The target was a Pseudomonas protein containing a CdiI immunity protein domain, and the sequence used may represent just one domain of it. The site was largely helical, with nonpolar side chains lying among charged and polar ones. The binder was a nanobody of 114 residues, numbered sequentially along its chain rather than by an antibody scheme. All structures and binding effects described here were predicted, and none was measured.

Target sequence: MNKDYPKLQQFLSGYFNQDWVDEYSNADEVIANYLSEAPAETIELTKLELAKLIFANLPEPQLQNLLFLEIGCGYYYPHKWPSGTLWLNHIFRKLDKHSPNITK

Starting nanobody: DVQLQESGGGLVQAGGSLRLSCAASGSGAFDYSAGWWRQAPGKEREFVARIDNGGNTKLADSVKGRFTISIDSAENTLALQMNRLKPEDTAVYYCFAFIDIFYWGQGTQVTVSS

Here is the predicted structure of the unmutated complex.
């Protein structure tokens, strides 16, 4: 679907789907469930795509269009986060802190 | 606010070596996760190497066996040793440090002539 961020899209659109609030109290619980279910290799690819997107340093309006319209993330992060870049950094921290070691 | 500055870039013949360094404005900047990305002309930015606070490293497949990443705690610098350089390694190299957020350097040019 999105050729630049396919693993990130699978995470954000799949886990932050339109019904996520029915099963979770907050976004961090969704991230924790992803960590419990996803293979370590998939998590590592998602982390690389997060870093690539953060490094792109998109202006906030462009980042919101990418996350909400192109990727299809169902979590409206502006309610809690001052910017999408800060929210993406938070996700990376969660994934990096809990990632298992993988072979080279 | 952490500031990162790369050095050690330049022109080198294919087969040669370079050592990049990244200095941080604050102590402990490299205590968590740090590494290098690169961008060749007309290409997307590409992961090169990272090192975590446990000393575990990850390198891109394209540089495994040729590049080594390390932290010099005494000098508070992150280093990338690049051996057996190839023309396809030509790029601007950016260091990063991840603490609570990503901090990026401004980049240093590496050019490998055939």
């Amino acid at each position: 679907m999105n050729k630049d961020y396919p693993k990130l899209q699978q995470f954000l659109s799949g886990y932050f789907n339109q019904d996520w609030v029915d099963e979770y109290s907050n976004a961090d619980e969704v991230i924790a469930n992803y960590l419990s279910e996803a293979p370590a290799e998939t998590i590592e690819l998602t982390k690389l795509e997060l870093a690539k997107l953060i490094f792109a340093n998109l202006p906030e309006p462009q980042l919101q269009n990418l996350l909400f319209l192109e990727i299809g993330c169902g979590y409206y992060y502006p309610h809690k986060w001052p910017s999408g870049t800060l929210w993406l950094n938070h996700i990376f921290r969660k994934l990096d802190k809990h990632s298992p070691n993988i072979t080279k | 606010d952490v500031q990162l500055q790369e050095s050690g870039g330049g022109l080198v013949q294919a087969g040669g070596s370079l050592r990049l360094s990244c200095a941080a404005s604050g102590s402990g900047a490299f205590d968590y996760s740090a590494g290098w990305w690169r961008q060749a002309p007309g290409k997307e930015r590409e992961f090169v190497a990272r090192i975590d606070n446990g000393g575990n490293t990850k390198l891109a497949d394209s540089v495994k066996g040729r590049f080594t990443i390390s932290i010099d705690s005494a000098e508070n610098t992150l280093a990338l040793q690049m051996n057996r350089l190839k023309p396809e390694d030509t790029a601007v190299y950016y260091c990063f440090a991840f603490i609570d957020i990503f901090y990026w350097g401004q980049g240093t040019q590496v050019t490998v002539s055939s």

In the starting model, the nanobody's framework covered one part of the site. W37 lay against target A51, K52 and F55, while R45, Y94 and W104 also gathered around F55. Binder F47 rested on target L48, and binder E44 formed a salt bridge with target K52. CDR3 reached target N89, F92 and R93, with further contacts from CDR2 nearby. Each step was made from the running best, initially this design, and compared with it.

## Step 1: F98Y

Replacing F98 in the binder's CDR3 with tyrosine gave what was expected to be a much weaker binder. The phenylalanine had packed against target F92 and R93, but the variant could not be placed reliably. Tyrosine adds only a hydroxyl, so the site may have lacked room or a polar partner for it.

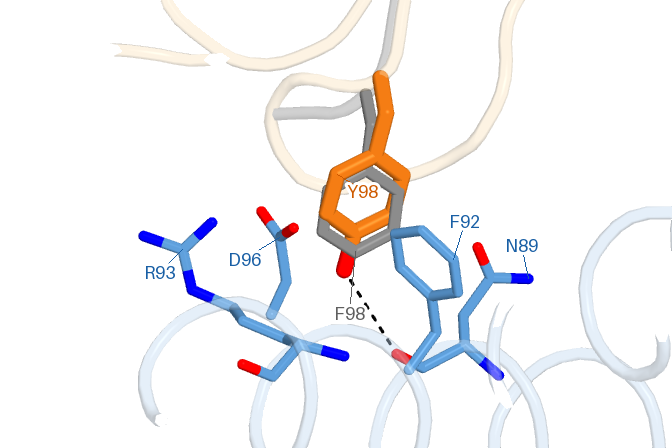
F98Y is shown near target N89, F92, R93 and D96, with the old side chain gray, the new one orange and target residues blue. Only one of the repeated predictions is pictured each time, with dashes for its possible hydrogen bonds; a bond that most other predictions lack is treated as absent in the text.

## Step 2: F98M

The calculation disfavored F98M, and the binding arrangement was again uncertain. Methionine is nonpolar but flexible, and it probably substituted poorly for a flat ring against target F92 and R93.

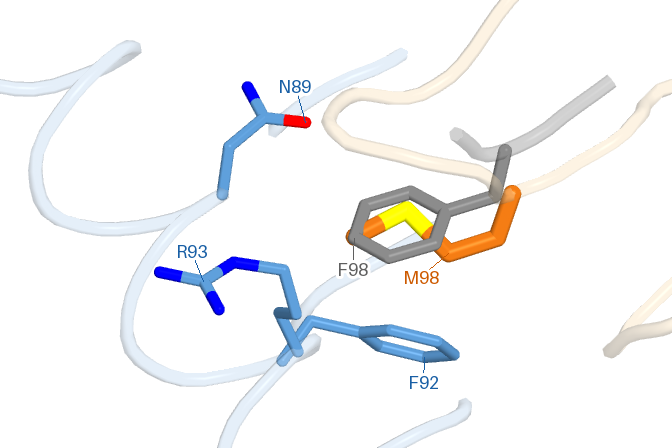
F98M is shown with target N89, F92 and R93.

## Step 3: F98H

F98H was strongly disfavored by the calculation. Histidine kept a flat ring, though a smaller and more polar one, which may have suited target F92 less well. No dependable model of the complex emerged to check this.

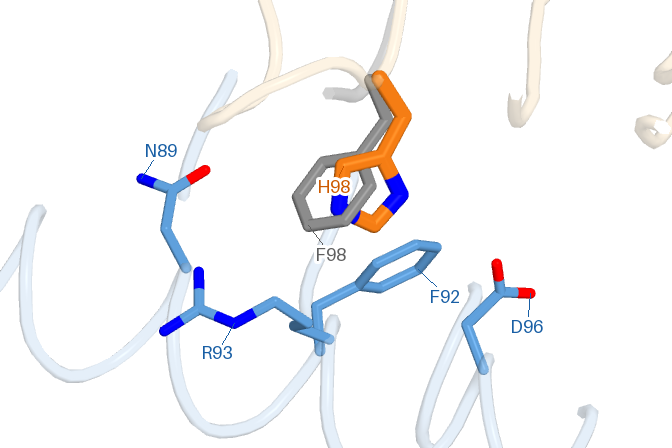
F98H, laid onto the earlier design's pose, is shown with target N89, F92, R93 and D96.

## Step 4: F98W

With F98W, the nanobody was expected to bind much more weakly. Its placement was uncertain, but the larger indole may have crowded target F92 and R93. Taken together, these replacements suggested that the position needed phenylalanine's particular size, shape and nonpolar character.

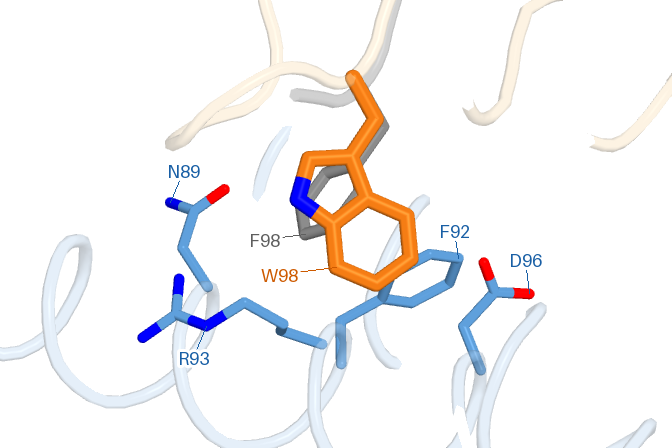
F98W, laid onto the earlier design's pose, is shown with target N89, F92, R93 and D96.

## Step 5: F102V

The CDR3 replacement F102V was expected to produce a far weaker binder. F102 had packed against target A51, I54 and F92, and its backbone had hydrogen-bonded to N89. The variant had no reliable placement. A short, branched valine probably could not span that nonpolar patch.

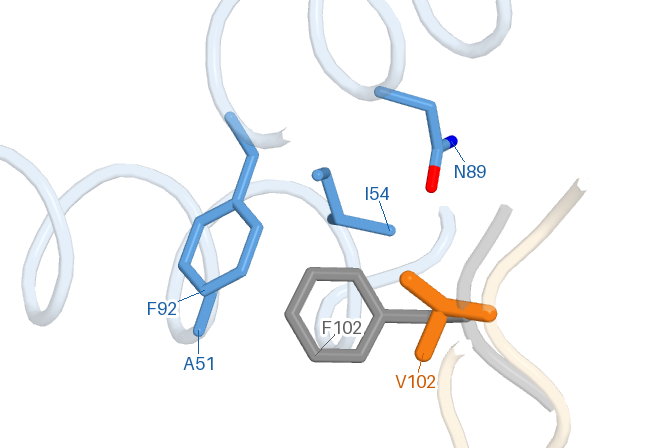
F102V, laid onto the earlier design's pose, is shown with target A51, I54, N89 and F92.

## Step 6: D100T

D100T, also in CDR3, was disfavored by the calculation. D100 had made a backbone hydrogen bond with target R93, whereas threonine only grazed N89. Threonine branches close to the main chain and may have shifted the loop, and removing a negative charge near R93 may also have mattered.

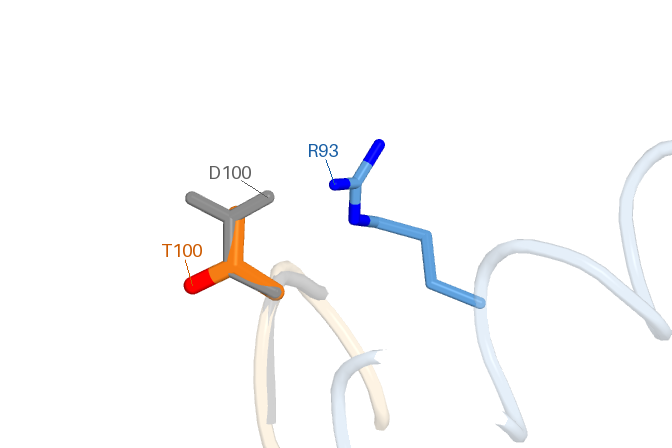
D100T is shown with target R93.

## Step 7: F102W

A much weaker binder was expected from F102W. Where phenylalanine had fitted against target A51, I54 and F92, tryptophan gave no trustworthy arrangement. Since valine had also fared badly, the space appeared to tolerate neither a much smaller nor a larger side chain.

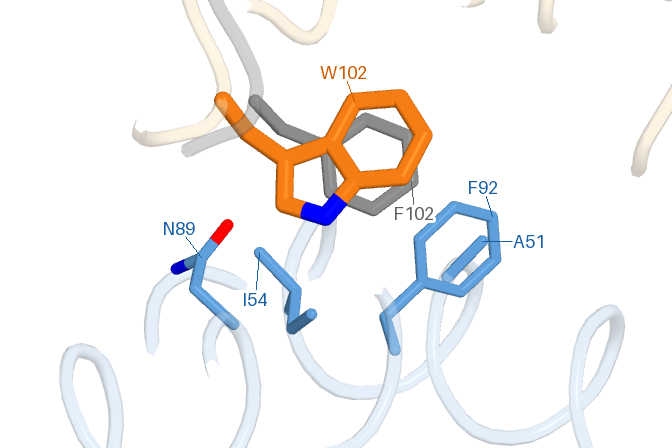
F102W is shown with target A51, I54, N89 and F92.

## Step 8: R50L and N56S

The paired CDR2 replacements R50L and N56S were expected to weaken binding. R50 had formed a salt bridge with target E44, although it also lay near the like charge of K47. Leucine merely brushed target L48. N56 had hydrogen-bonded to target N101, while serine made no lasting contact. Either lost polar interaction could have contributed.

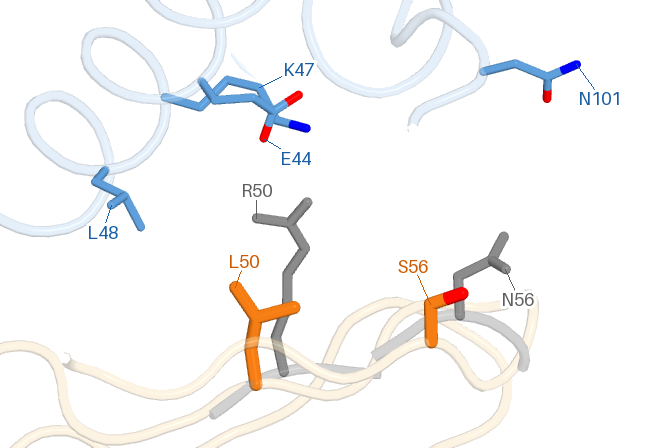
R50L and N56S are shown with target E44, K47, L48 and N101.

## Step 9: I99P

The calculation strongly favored I99P in CDR3, and this variant became the running best. Neither isoleucine nor proline touched the target consistently, so contacts did not explain the gain. Proline restricts the backbone, and it may have held the loop in a shape that presented neighboring F98, D100 and F102 to the target.

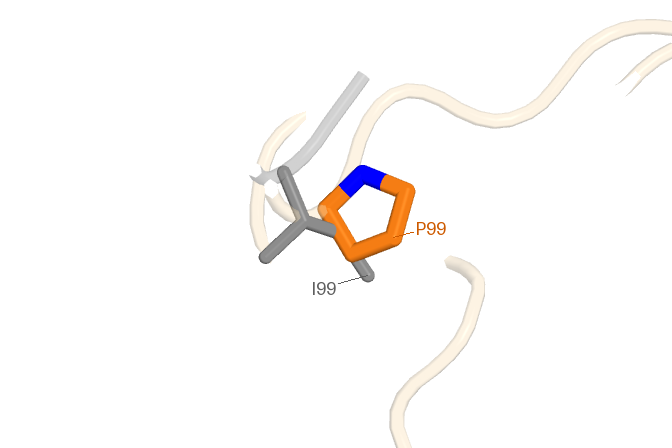
I99P is shown with no target residue close enough to be drawn.

## Step 10: S33L

Adding S33L in CDR1 gave what was expected to be a stronger binder, and it was carried forward with P99. Serine had made no steady contact, whereas leucine packed against target F92, plausibly extending the nonpolar cover provided by binder F98 and F102. Contacts also changed in CDR2, where D52 gained a hydrogen bond to target N101 and N56 packed against the same residue.

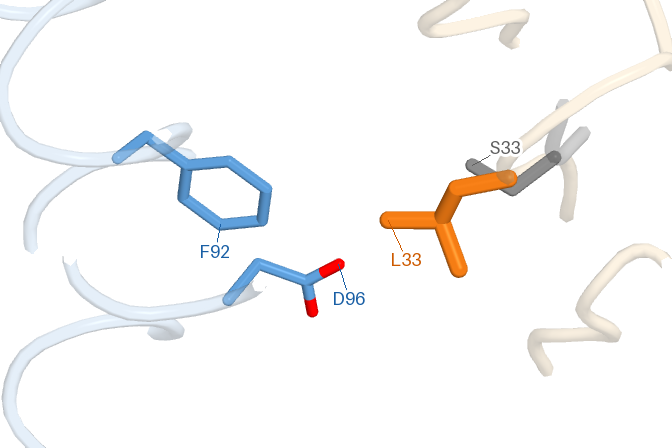
S33L is shown with target F92 and D96.

## Step 11: N56S and F98P

Together, N56S and F98P were strongly disfavored by the calculation. Binder N56 had rested on target N101, and F98 on F92 and R93, but the variant could not be positioned with confidence. Losing the ring and placing another proline beside P99 was a plausible cause, given the earlier sensitivity of position 98, although the effects were not separated.

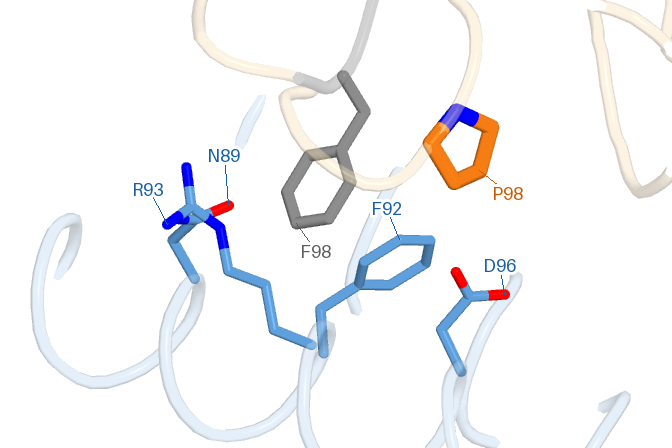
F98P is shown with target N89, F92, R93 and D96.

## Step 12: D52R and N56S

The CDR2 combination of D52R and N56S was expected to be a stronger binder and became the running best. Binder D52 had hydrogen-bonded to target N101. Arginine instead formed a salt bridge with target D96, while coming close to the positive K47. Serine at position 56 gave up the packing on N101, and binder R50 no longer lay near K47.

Reversing the charge near D96 offered a reasonable explanation. However, neither replacement was tried alone, so the gain belonged to the pair.

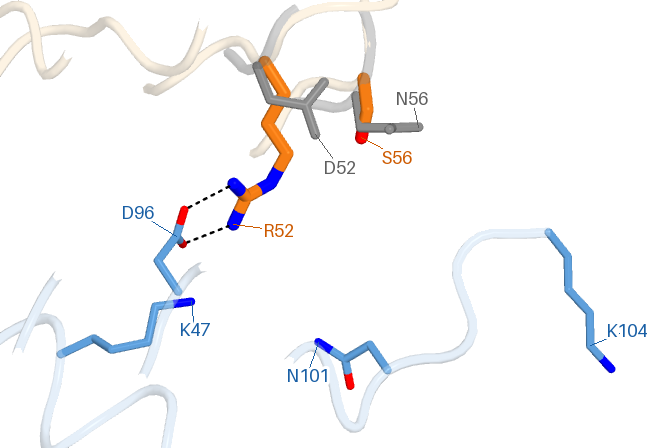
D52R and N56S are shown with target K47, D96, N101 and K104.

## Step 13: Y32S and L33G

Making Y32S and L33G in CDR1 was expected to give a much weaker binder. In the running best, Y32 had hydrogen-bonded to target D96 and packed against D96 and K97, while L33 lay on F92. The variant had no dependable placement. Removing both large side chains presumably stripped away that contact surface, and glycine may also have loosened the loop.

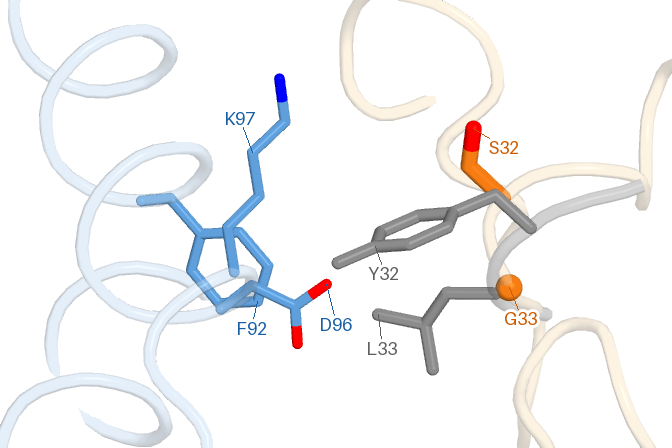
Y32S and L33G are shown with target F92, D96 and K97.

## Step 14: F102Y

F102Y in CDR3 was disfavored by the calculation. Tyrosine kept the packing on target A51, I54 and F92 and the backbone hydrogen bond to N89, so the contacts alone did not account for the result. Its hydroxyl may have been costly to bury in a snug, nonpolar space.

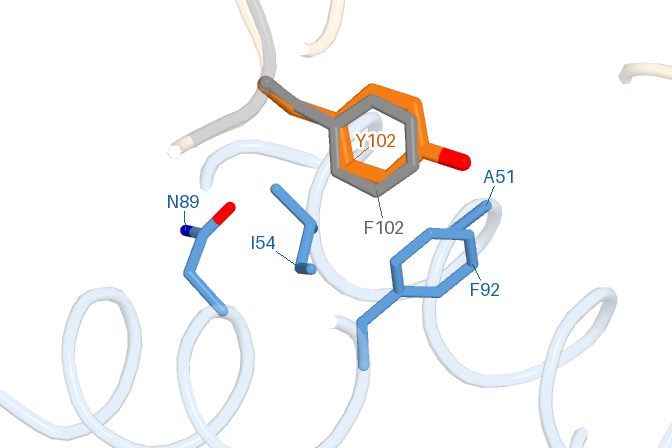
F102Y is shown with target A51, I54, N89 and F92.

## Step 15: I101L and F102Y

Combining I101L with F102Y in CDR3 produced what was expected to be a far weaker binder. I101 had packed on target N89, and leucine touched both N89 and L86, while Y102 again kept the contacts of phenylalanine. The loss exceeded that for F102Y alone, suggesting that leucine added a cost in this setting despite its wider reach. Isoleucine's branching may have supported the loop better.

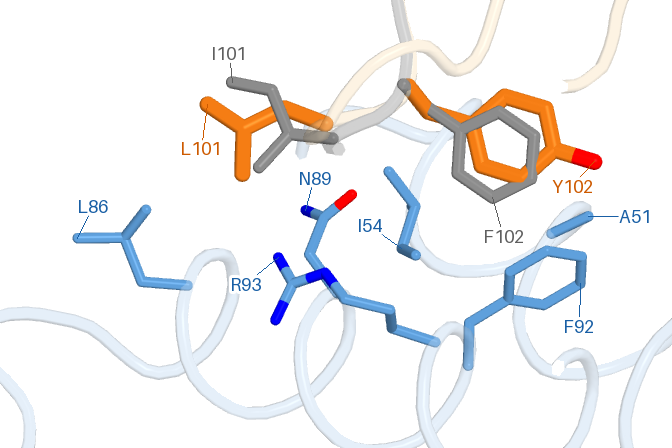
I101L and F102Y are shown with target A51, I54, L86, N89, F92 and R93.

## Step 16: L33Y

The calculation strongly disfavored L33Y in CDR1. Leucine had packed on target F92, and tyrosine reached D96 as well, yet the added contact brought no benefit. The larger ring may have crowded the region where binder Y32 and R52 met D96.

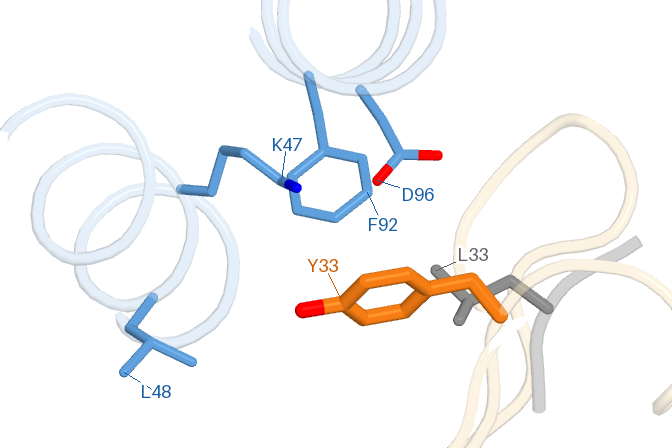
L33Y is shown with target K47, L48, F92 and D96.

## What the target wanted

The best design overall came from step 12 and carried S33L, D52R, N56S and I99P. It was expected to be a much stronger binder than the starting nanobody, and its interface was modelled with confidence.

Final nanobody: DVQLQESGGGLVQAGGSLRLSCAASGSGAFDYLAGWWRQAPGKEREFVARIRNGGSTKLADSVKGRFTISIDSAENTLALQMNRLKPEDTAVYYCFAFPDIFYWGQGTQVTVSS

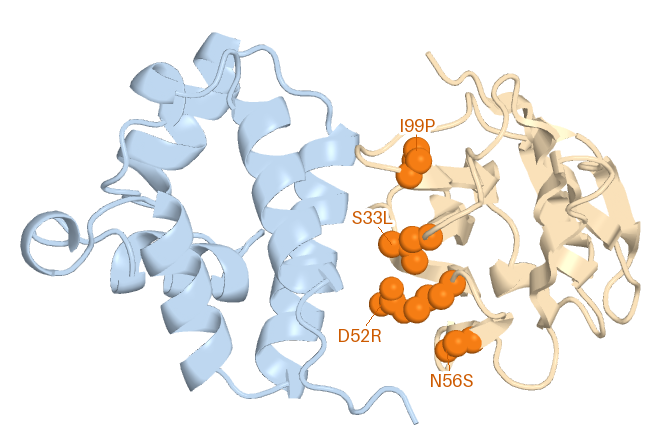
The final complex is shown with the target pale blue, the binder pale orange and the side chains that differ from the start as orange spheres.

The predictions favored closely fitted nonpolar side chains around target F92: phenylalanine at binder positions 98 and 102, and leucine at 33. They also favored proline at 99, probably for loop shape, and keeping D100 and I101 beside target R93 and N89. Near target D96, the preferred design offered Y32 and the positive R52, the latter introduced together with S56. Framework residues W37, R45, F47, Y94 and W104 covered the target surface from L48 to F55, and binder E44 paired with target K52, though none of these was varied.

The calculation argued against shrinking or enlarging the rings at 98 and 102, adding hydroxyls to them, placing tyrosine at 33, or trimming 32 and 33 together. On this target, the predictions favored a precise fit and a restrained CDR3 over simply touching more residues.